User: The target is a DUF3775 domain-containing protein from Gammaproteobacteria.

Target sequence: MDRAESLRQIISFGQYREEAFDSLFNNPTDPESESVIASVEMLHAVLQKFIQGTISTDDLEEWAMFVEFRDDIDHSSIEDYIYALSNPDLMGGVDKDKIIQMAKLLEHM

Starting antibody Fv: VH: EVQLVQSGAEVKKPGESLKISCKGSGYKSTFLVIGWVRQMPGKGLEWMGIIYLGRSFQRYSPSFQGQVTISADKSITTAYLQWSSLKASDTAMYYCARRGVSAPGAYWGQGTLVTVSS VL: DIVMTQTPLSSPVTLGQPASISCRSSQSFLFRFGAFLLSWLQQRPGQPPRLLIYDTSNRLSGVPDRFSGSGAGTDFTLKISRVEAEDVGVYYCMQGLSRLYTFGGGTKVEIK

Structure prediction before any mutation:
Amino acid sequence: MDRAESLRQIISFGQYREEAFDSLFNNPTDPESESVIASVEMLHAVLQKFIQGTISTDDLEEWAMFVEFRDDIDHSSIEDYIYALSNPDLMGGVDKDKIIQMAKLLEHM
Amino acid sequence: EVQLVQSGAEVKKPGESLKISCKGSGYKSTFLVIGWVRQMPGKGLEWMGIIYLGRSFQRYSPSFQGQVTISADKSITTAYLQWSSLKASDTAMYYCARRGVSAPGAYWGQGTLVTVSS
Amino acid sequence: DIVMTQTPLSSPVTLGQPASISCRSSQSFLFRFGAFLLSWLQQRPGQPPRLLIYDTSNRLSGVPDRFSGSGAGTDFTLKISRVEAEDVGVYYCMQGLSRLYTFGGGTKVEIK
Repeated sequence: MDRAESLRQIISFGQYREEAFDSLFNNPTDPESESVIASVEMLHAVLQKFIQGTISTDDLEEWAMFVEFRDDIDHSSIEDYIYALSNPDLMGGVDKDKIIQMAKLLEHM
Repeated sequence: EVQLVQSGAEVKKPGESLKISCKGSGYKSTFLVIGWVRQMPGKGLEWMGIIYLGRSFQRYSPSFQGQVTISADKSITTAYLQWSSLKASDTAMYYCARRGVSAPGAYWGQGTLVTVSS
Repeated sequence: DIVMTQTPLSSPVTLGQPASISCRSSQSFLFRFGAFLLSWLQQRPGQPPRLLIYDTSNRLSGVPDRFSGSGAGTDFTLKISRVEAEDVGVYYCMQGLSRLYTFGGGTKVEIK
């Protein structure tokens, strides 16, 4: 699996997500690689997965940390949300009501 | 209940290597993010970096990039802070801290005092 | 490159009297969902730090109600309404942005 597809599988919760993690581990990143964009639309879809119960709180935090940690993921359009989701203690934890509010804010962007 | 237990105090000479540990327990989830904090004698707190144990993803503060290595062994829920060659200026108290996901609050280890002197 | 500036550096206080600690950030961090992600830590003598206040004003469970946090934009305040002997220590403001975690320089609270 190539790097960009691996990143997309991970950030979209694709069915090959675990294979994508393994692929990134076994294939070191080229520093000249183009960035994959973590868009507002992608974030909204991920939050809806949490609200519907298809991903857990742990899955959501891992997703945010992965997006934050990767230099080849451009998350500039959603920086505030990545910050909040990757630092749940600073928000007082993550709950469904807070995620519903985040999703509503994204719909007005 | 969540606990972070750090390895014991260390007395070292300049140029020696060192690896200190932070072991977590009491978690109901396998998700674990551990940060390392330095406190030099009589000084404030400095954030060194963080690691997600599940995938061994780490990120360093710019001031500490290339100065230390952060690593983990998820099978024993342990994070590590490592120096290849200690300096006298590495003398400090080192704390690990964990972020909670489902409960508000940070959890801190008891600290590891590292003393580097000739 | 966020700088957190605390004042005062030292706050000697008579038992039972109030204390007030200020933290100023070089950048505003008001989020779109109305939260300010600023925390306050307490470090008692010889102990590790512990979290007191998160999201500007929320007390962690078990923190006495004499501690209160407030602020917006770049200016934040921790207040202790009636200082007790157990409140002696150093207080730090903290923000944890995704790429950089930043502490204030600390404010020592002591009994005079």

Advisor: All structures and outcomes here are computed rather than measured, with each effect judged by comparing predicted interfaces.

User: The first trial is Y to F at position L:101, numbering each chain sequentially, with H: for heavy, L: for light and no prefix for the target. What happens?

Advisor: L:Y101 has no steady target contact. The variant ranks about the same, so the starting design remains the template, the best design so far. The phenylalanine makes no steady contact either, though the pose shifts and L:R99 gains a hydrogen bond to H75. The hydroxyl seems dispensable.

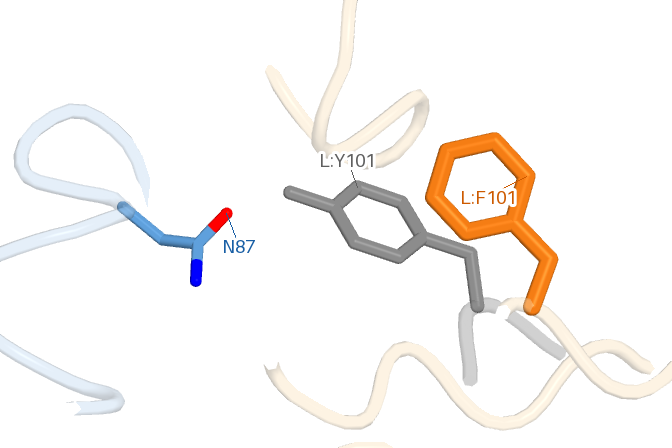
Y to F at position L:101 near N87, with the old side chain gray, the new one orange and the target blue. Only one of the repeated predictions is pictured each time, with dashes for its possible hydrogen bonds; the description keeps to bonds found in a majority of the models.

User: What about R to P at position H:55, L to Y at L:37 and G to Y at L:96?

Advisor: H:R55 forms salt bridges with E18 and E62 and lies against F21, close to the like-charged R17. L:L37 touches Y83, A84, L90 and M91, while the L:G96 backbone hydrogen-bonds to Y83 and N87. The modelled interface deteriorates sharply, leaving no reliable pose. Lost charge pairing or crowding by the tyrosines could be responsible.

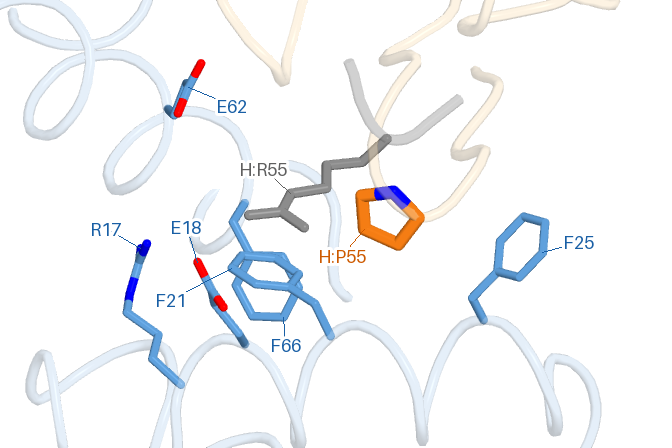
R to P at position H:55, with R17, E18, F21 and E62.

User: And F to L at position L:29, G to A at L:96, L to V at L:97 and S to G at L:98?

Advisor: L:F29 has no steady contact. The L:G96 and L:L97 backbones hydrogen-bond to Y83, L:G96 also to N87, and L:S98 to E79. This combination ranks lower. Its placement is uncertain, but changing three consecutive residues may reshape CDR-L3.

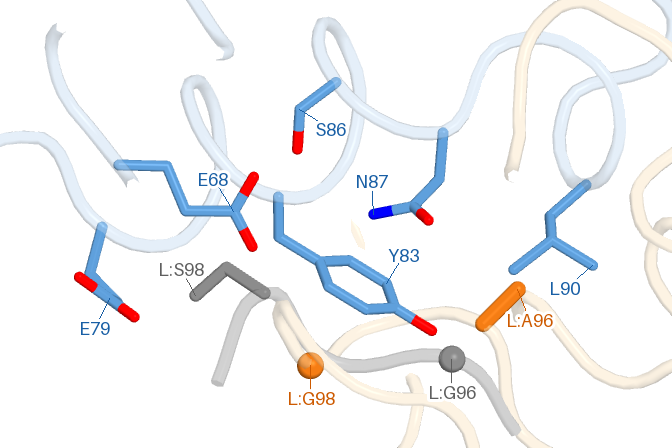
S to G at position L:98 and G to A at L:96, overlaid on the template pose near E79, Y83 and N87.

User: What does L to R at position L:97 do alone?

Advisor: L:L97 rests on Y83 and hydrogen-bonds to it through the backbone. The modelled interface improves, and this becomes the template. The arginine still lies against Y83 and adds salt bridges to E79 and D80. Its long, positive side chain probably suits this acidic stretch of helix.

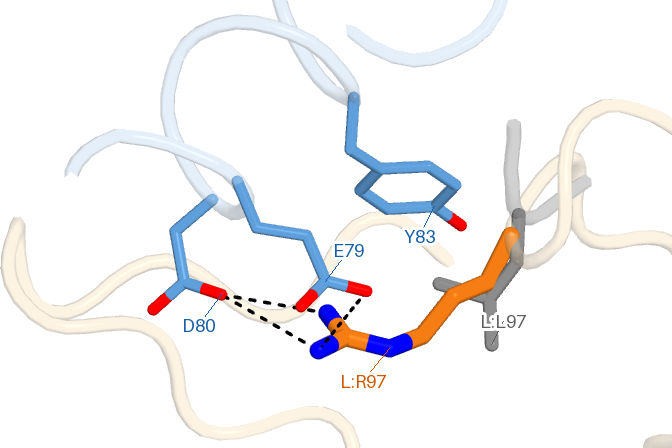
L to R at position L:97, with E79, D80 and Y83.

User: How about R to N at position H:98 with Y to Q at L:54?

Advisor: H:R98 only grazes D89, while the framework residue L:Y54 sits against M91 and G92. The pair ranks far lower, with no dependable pose. Losing the aromatic surface or disturbing the base of CDR-H3 might explain it.

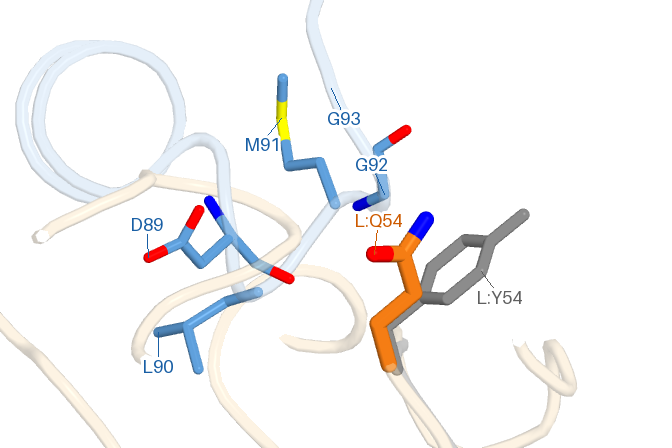
Y to Q at position L:54, overlaid on the template pose near M91 and G92.

User: What comes of Y to H at position L:101?

Advisor: In this template, L:Y101 hydrogen-bonds to D89. The ranking hardly moves. The histidine has no steady contact, the pose shifts, and H:R99 loses its hydrogen bond to the S86 backbone, so neither bond appears essential.

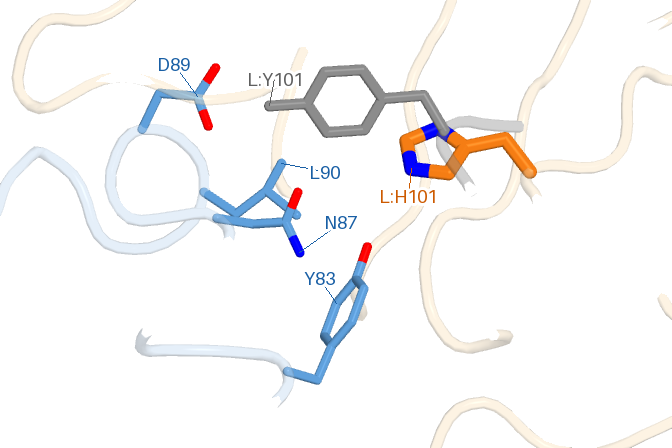
Y to H at position L:101, with Y83, N87, D89 and L90.

User: And R to Y at position L:99?

Advisor: L:R99 leans on E68. The modelled interface holds level. The tyrosine touches both E68 and F69, and the L:S98 backbone gains a hydrogen bond to E68, but L:R97 loses its D80 salt bridge. Gains and losses may cancel.

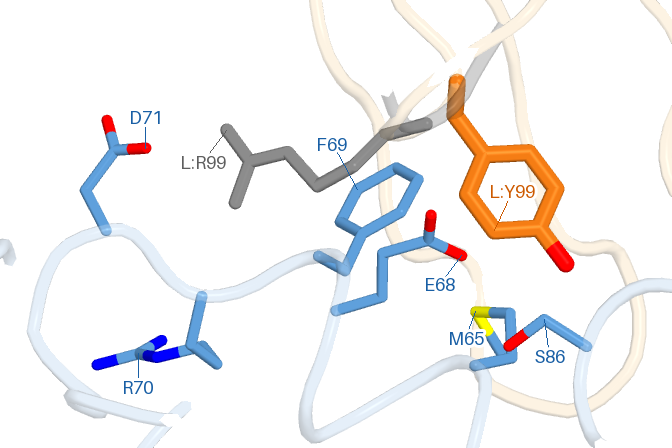
R to Y at position L:99, with E68, F69 and D71.

User: What about F to N at position H:31 with R to F at L:99?

Advisor: H:F31 covers D58, E61 and E62, and L:R99 touches E68. The variant ranks alongside the template, which stays. H:N31 hydrogen-bonds to the D58 backbone and touches M65, L:F99 meets F69, and L:R97 again loses its D80 salt bridge. Both mutated positions seem to tolerate different chemistry.

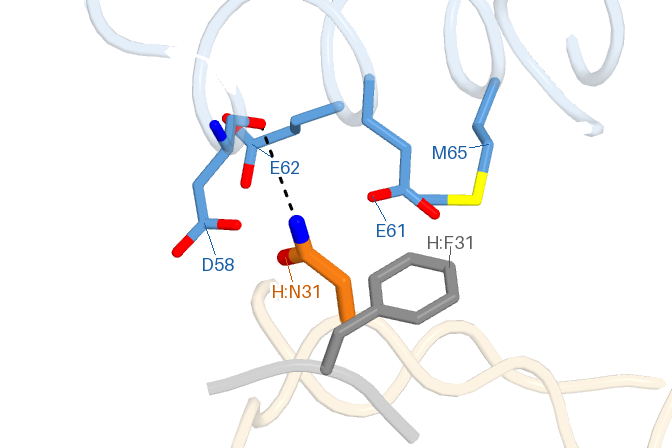
F to N at position H:31, with the old binder overlaid on the new pose near D58 and M65.

User: What follows from V to P at position H:101, F to N at L:31, A to L at L:35 and R to L at L:99?

Advisor: H:V101 brushes E61, P88, D89 and G93. L:F31 touches D80 and Y83, L:A35 has no steady contact, and L:R99 meets E68. This design ranks higher and becomes the template. In a shifted pose, H:P101 rests on D89, L:N31 hydrogen-bonds to D80, L:L35 reaches Y83 and L90, and L:L99 touches E68 and F69. H:Y52 gains contact with F69, while H:V33 loses M65. The leucines plausibly cover more nonpolar surface and proline may stiffen CDR-H3, but no single mutation can take the credit.

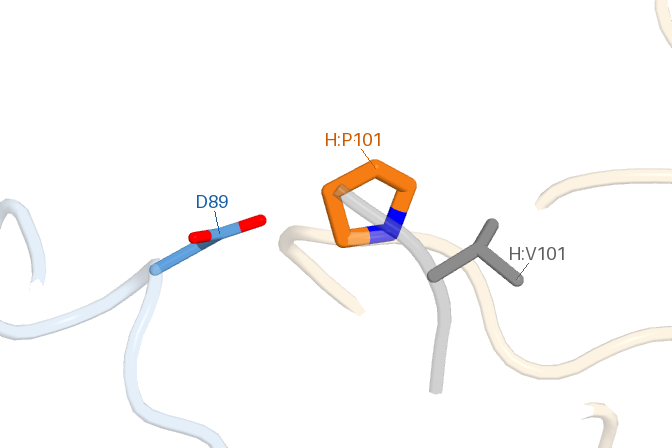
V to P at position H:101, with the old binder overlaid on the new pose near D89.

User: And R to I at position H:55, with R to K at both H:59 and H:99?

Advisor: H:R55 pairs with E18 and E62, and H:R59 lies along F69 and D71. H:R99 forms a salt bridge with E68 and hydrogen-bonds to N87 and the S86 backbone. The modelled interface deteriorates severely, and no pose is trustworthy. Isoleucine cannot form salt bridges and lysine offers fewer hydrogen bonds than arginine, either of which could matter.

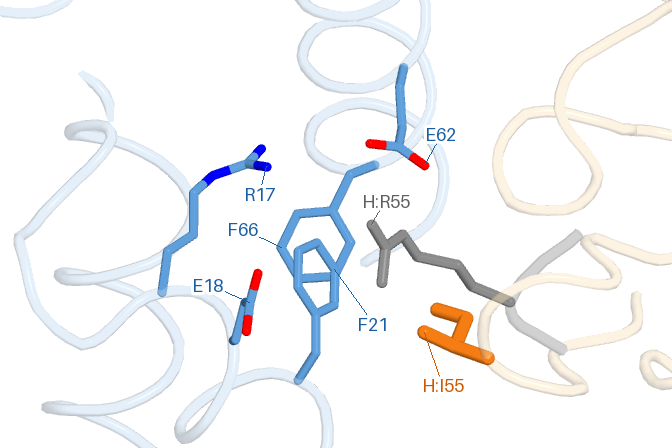
R to I at position H:55, with R17, E18, F21 and E62.

User: How does the design fare with F to R at position H:31, N to I at L:31, R to M at L:32 and G to I at L:96?

Advisor: H:F31 lies across D58, E61, E62 and M65. L:N31 hydrogen-bonds to D80, L:R32 touches and hydrogen-bonds to both D80 and Y81, and L:G96 just reaches Y83. The variant ranks lower. In its shifted pose, H:R31 forms salt bridges with D59 and E62, and the L:I96 backbone hydrogen-bonds to Y83. However, L:I31 has no steady contact and L:M32 touches D80 and Y81 without hydrogen bonds, while H:R99 loses its E68 salt bridge and H:P101 comes off D89. These losses may outweigh the new charge pairs.

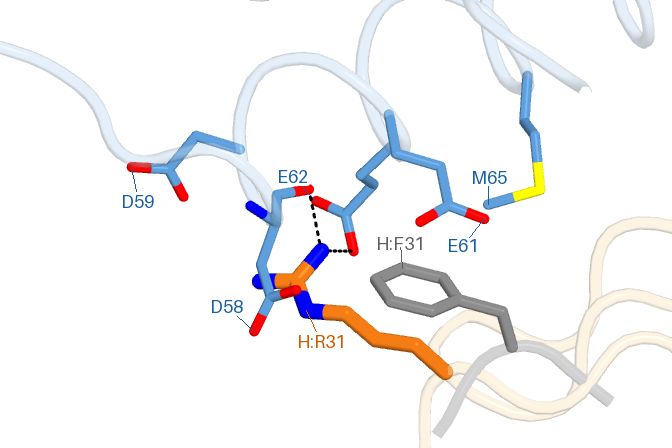
F to R at position H:31, with D58, D59, E61, E62 and M65.

User: What does R to K at position H:59 do by itself?

Advisor: H:R59 touches F69 and D71. The ranking is essentially unchanged, and the template keeps arginine. Lysine retains the F69 contact and forms a salt bridge with D71. The earlier drop on replacing three arginines therefore probably involves H:55, H:99 or both.

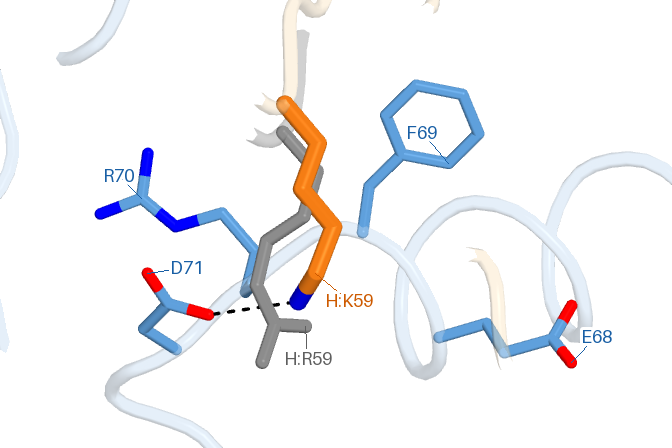
R to K at position H:59, with E68, F69, R70 and D71.

User: And I to W at position H:51?

Advisor: H:I51 makes only glancing contact with F69. With tryptophan, the modelled interface deteriorates. The new residue has no steady target contact, so the contacts do not explain the result. Its bulk might disturb the way CDR-H2 sits.

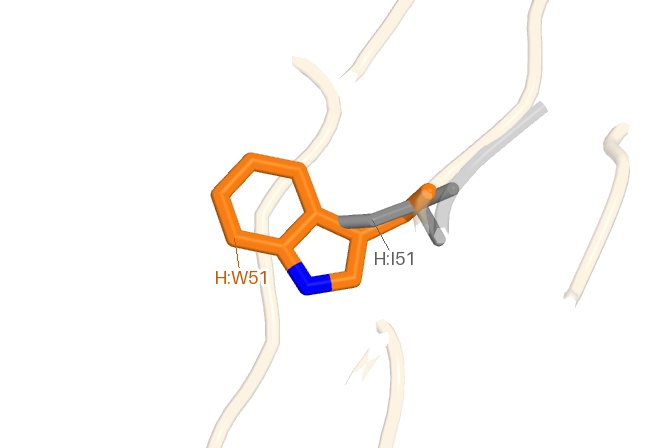
I to W at position H:51, with the old binder overlaid on the new pose and no target residue close enough to draw.

User: What about P to F at position H:101?

Advisor: H:P101 rests on D89. Phenylalanine ranks lower. It merely skims D89, and L:L35 loses contact with Y83, although the L:G96 backbone gains a hydrogen bond to that tyrosine. A large aromatic ring probably fits beside this target loop less well than compact proline.

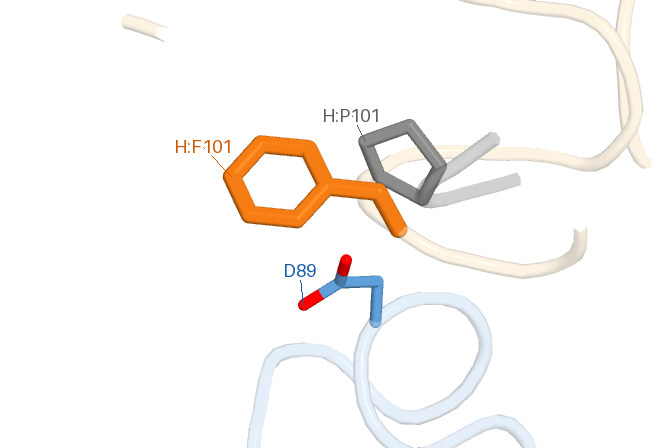
P to F at position H:101, with D89.

User: What happens with I to Y at position H:50?

Advisor: H:I50 sits against F69. The modelled interface deteriorates. Tyrosine still touches F69 and L:N31 gains a hydrogen bond to the D80 backbone, but H:Y52 loses its own F69 contact. The larger side chain may crowd the binder residues gathered around that ring.

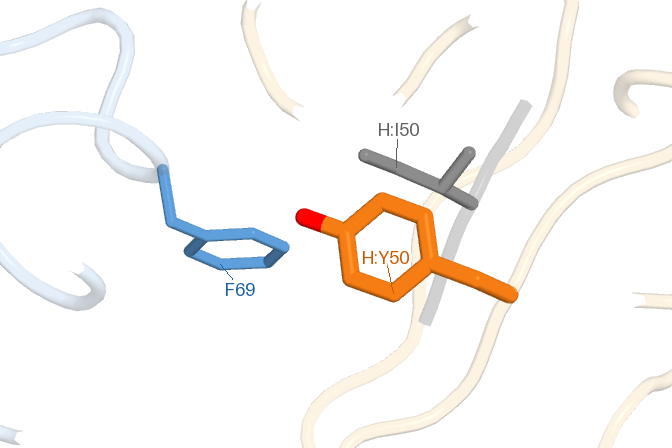
I to Y at position H:50, with F69.

User: And P to G at position H:101 with R to W at L:97?

Advisor: H:P101 touches D89, and L:R97 forms salt bridges with E79 and D80. The pair ranks about level, so the template stands. Glycine makes no steady contact, and tryptophan lies on Y83. L:F33 gains L105 and L:L99 gains M65, whereas H:Y52 loses F69, L:L35 loses Y83 and H:R99 loses its E68 salt bridge. The new nonpolar contacts may make up for what is lost, which suggests that charge is not the only option at L:97.

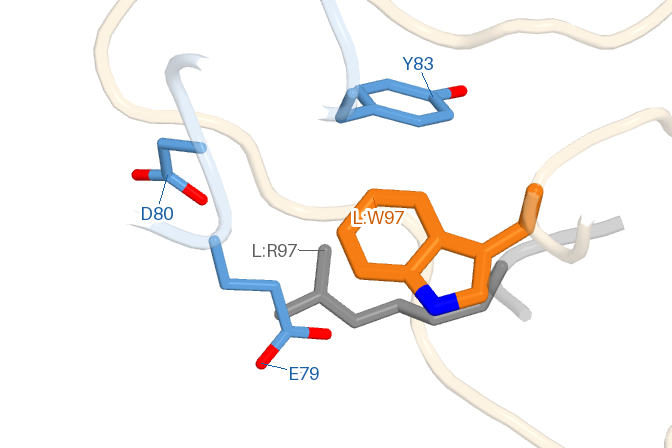
R to W at position L:97, with E79, D80 and Y83.

User: What comes of Q to I at position H:58 with L to G at L:37?

Advisor: H:Q58 grazes F69, and L:L37 lies against Y83. The modelled interface improves, and both mutations enter the template. Isoleucine still only grazes F69, glycine hardly reaches Y83, and H:R99 loses its hydrogen bond to N87, so the contacts do not account for the gain. Isoleucine might steady its strand, or glycine might leave more room near L:L35, but the two effects cannot be separated.

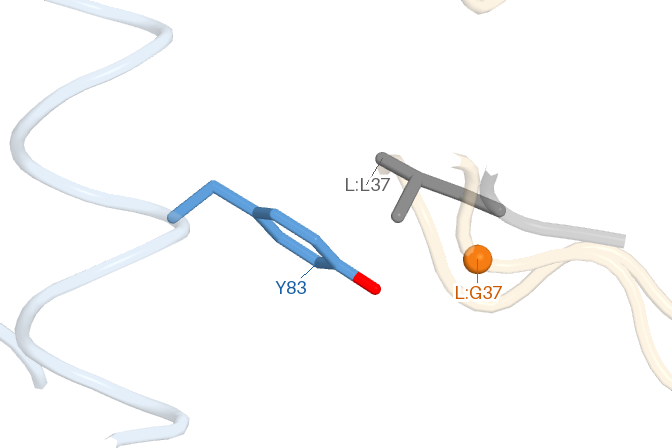
L to G at position L:37, with Y83.

User: How about G to T at position H:100, G to L at H:105 and F to N at L:36?

Advisor: None of the three old residues has a steady target contact. The variant ranks higher and becomes the template. H:T100 brushes N87, while H:L105 and L:N36 make no steady contact. Elsewhere, H:P101 now rests on P88 and forms a backbone-to-backbone hydrogen bond with D89, and H:F57 reaches E62. The hydrogen bonds from L:N31 to D80 and from L:R32 to Y81 disappear. The benefit looks indirect: replacing two glycines may hold CDR-H3 in a shape that suits the target loop, though the light-chain mutation could also contribute.

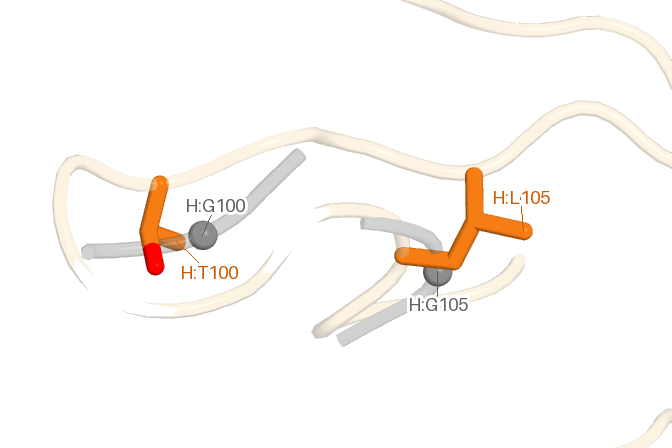
G to T at position H:100 and G to L at H:105, with no target residue close enough to draw.

User: Which design is best overall?

Advisor: This last template, which ranks far higher than the start and has a confidently predicted interface. It carries H:I58, H:T100, H:P101 and H:L105, together with L:N31, L:L35, L:N36, L:G37, L:R97 and L:L99.

Final antibody Fv: VH: EVQLVQSGAEVKKPGESLKISCKGSGYKSTFLVIGWVRQMPGKGLEWMGIIYLGRSFIRYSPSFQGQVTISADKSITTAYLQWSSLKASDTAMYYCARRTPSAPLAYWGQGTLVTVSS VL: DIVMTQTPLSSPVTLGQPASISCRSSQSFLNRFGLNGLSWLQQRPGQPPRLLIYDTSNRLSGVPDRFSGSGAGTDFTLKISRVEAEDVGVYYCMQGRSLLYTFGGGTKVEIK

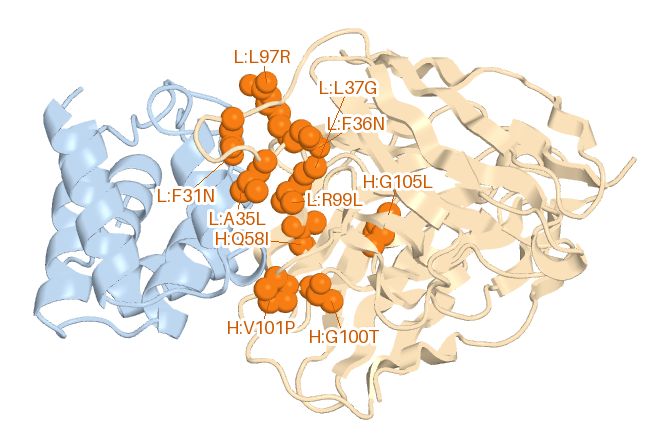
The whole final complex, with the target pale blue, the binder pale orange and the side chains that differ from the start as orange spheres.

User: What does this target want from a binder?

Advisor: The predictions favor nonpolar side chains on the target's exposed hydrophobic patches, with positive or polar ones at the acidic residues around them. On the helical surface formed by F21, M65, F66 and F69, that means aromatics at H:52 and H:57 and aliphatic residues at H:33, H:50 and L:99. Beside them, H:R55 pairs with E18 and E62, and H:R99 links E68 and S86. Either arginine or lysine serves at H:59.

From E79 to L90, the favored design puts the ring of L:F33 against Y81, A84 and M102, L:L35 against Y83, A84 and L90, and L:Y54 on L90. L:R32 and L:R97 pair with D80 and E79 respectively, and L:S98 adds hydrogen bonds, although tryptophan at L:97 holds level in one combination. A compact proline at H:101 fits against P88 and D89, and residues with little contact of their own may help by shaping the loops.

The predictions disfavor large aromatics at H:50, H:51 and H:101, each of which ranks lower alone. Combinations that remove H:R55, H:R98, H:R99 or L:Y54, or that enlarge L:G96, also rank lower, so those positions call for caution even though none is tested separately.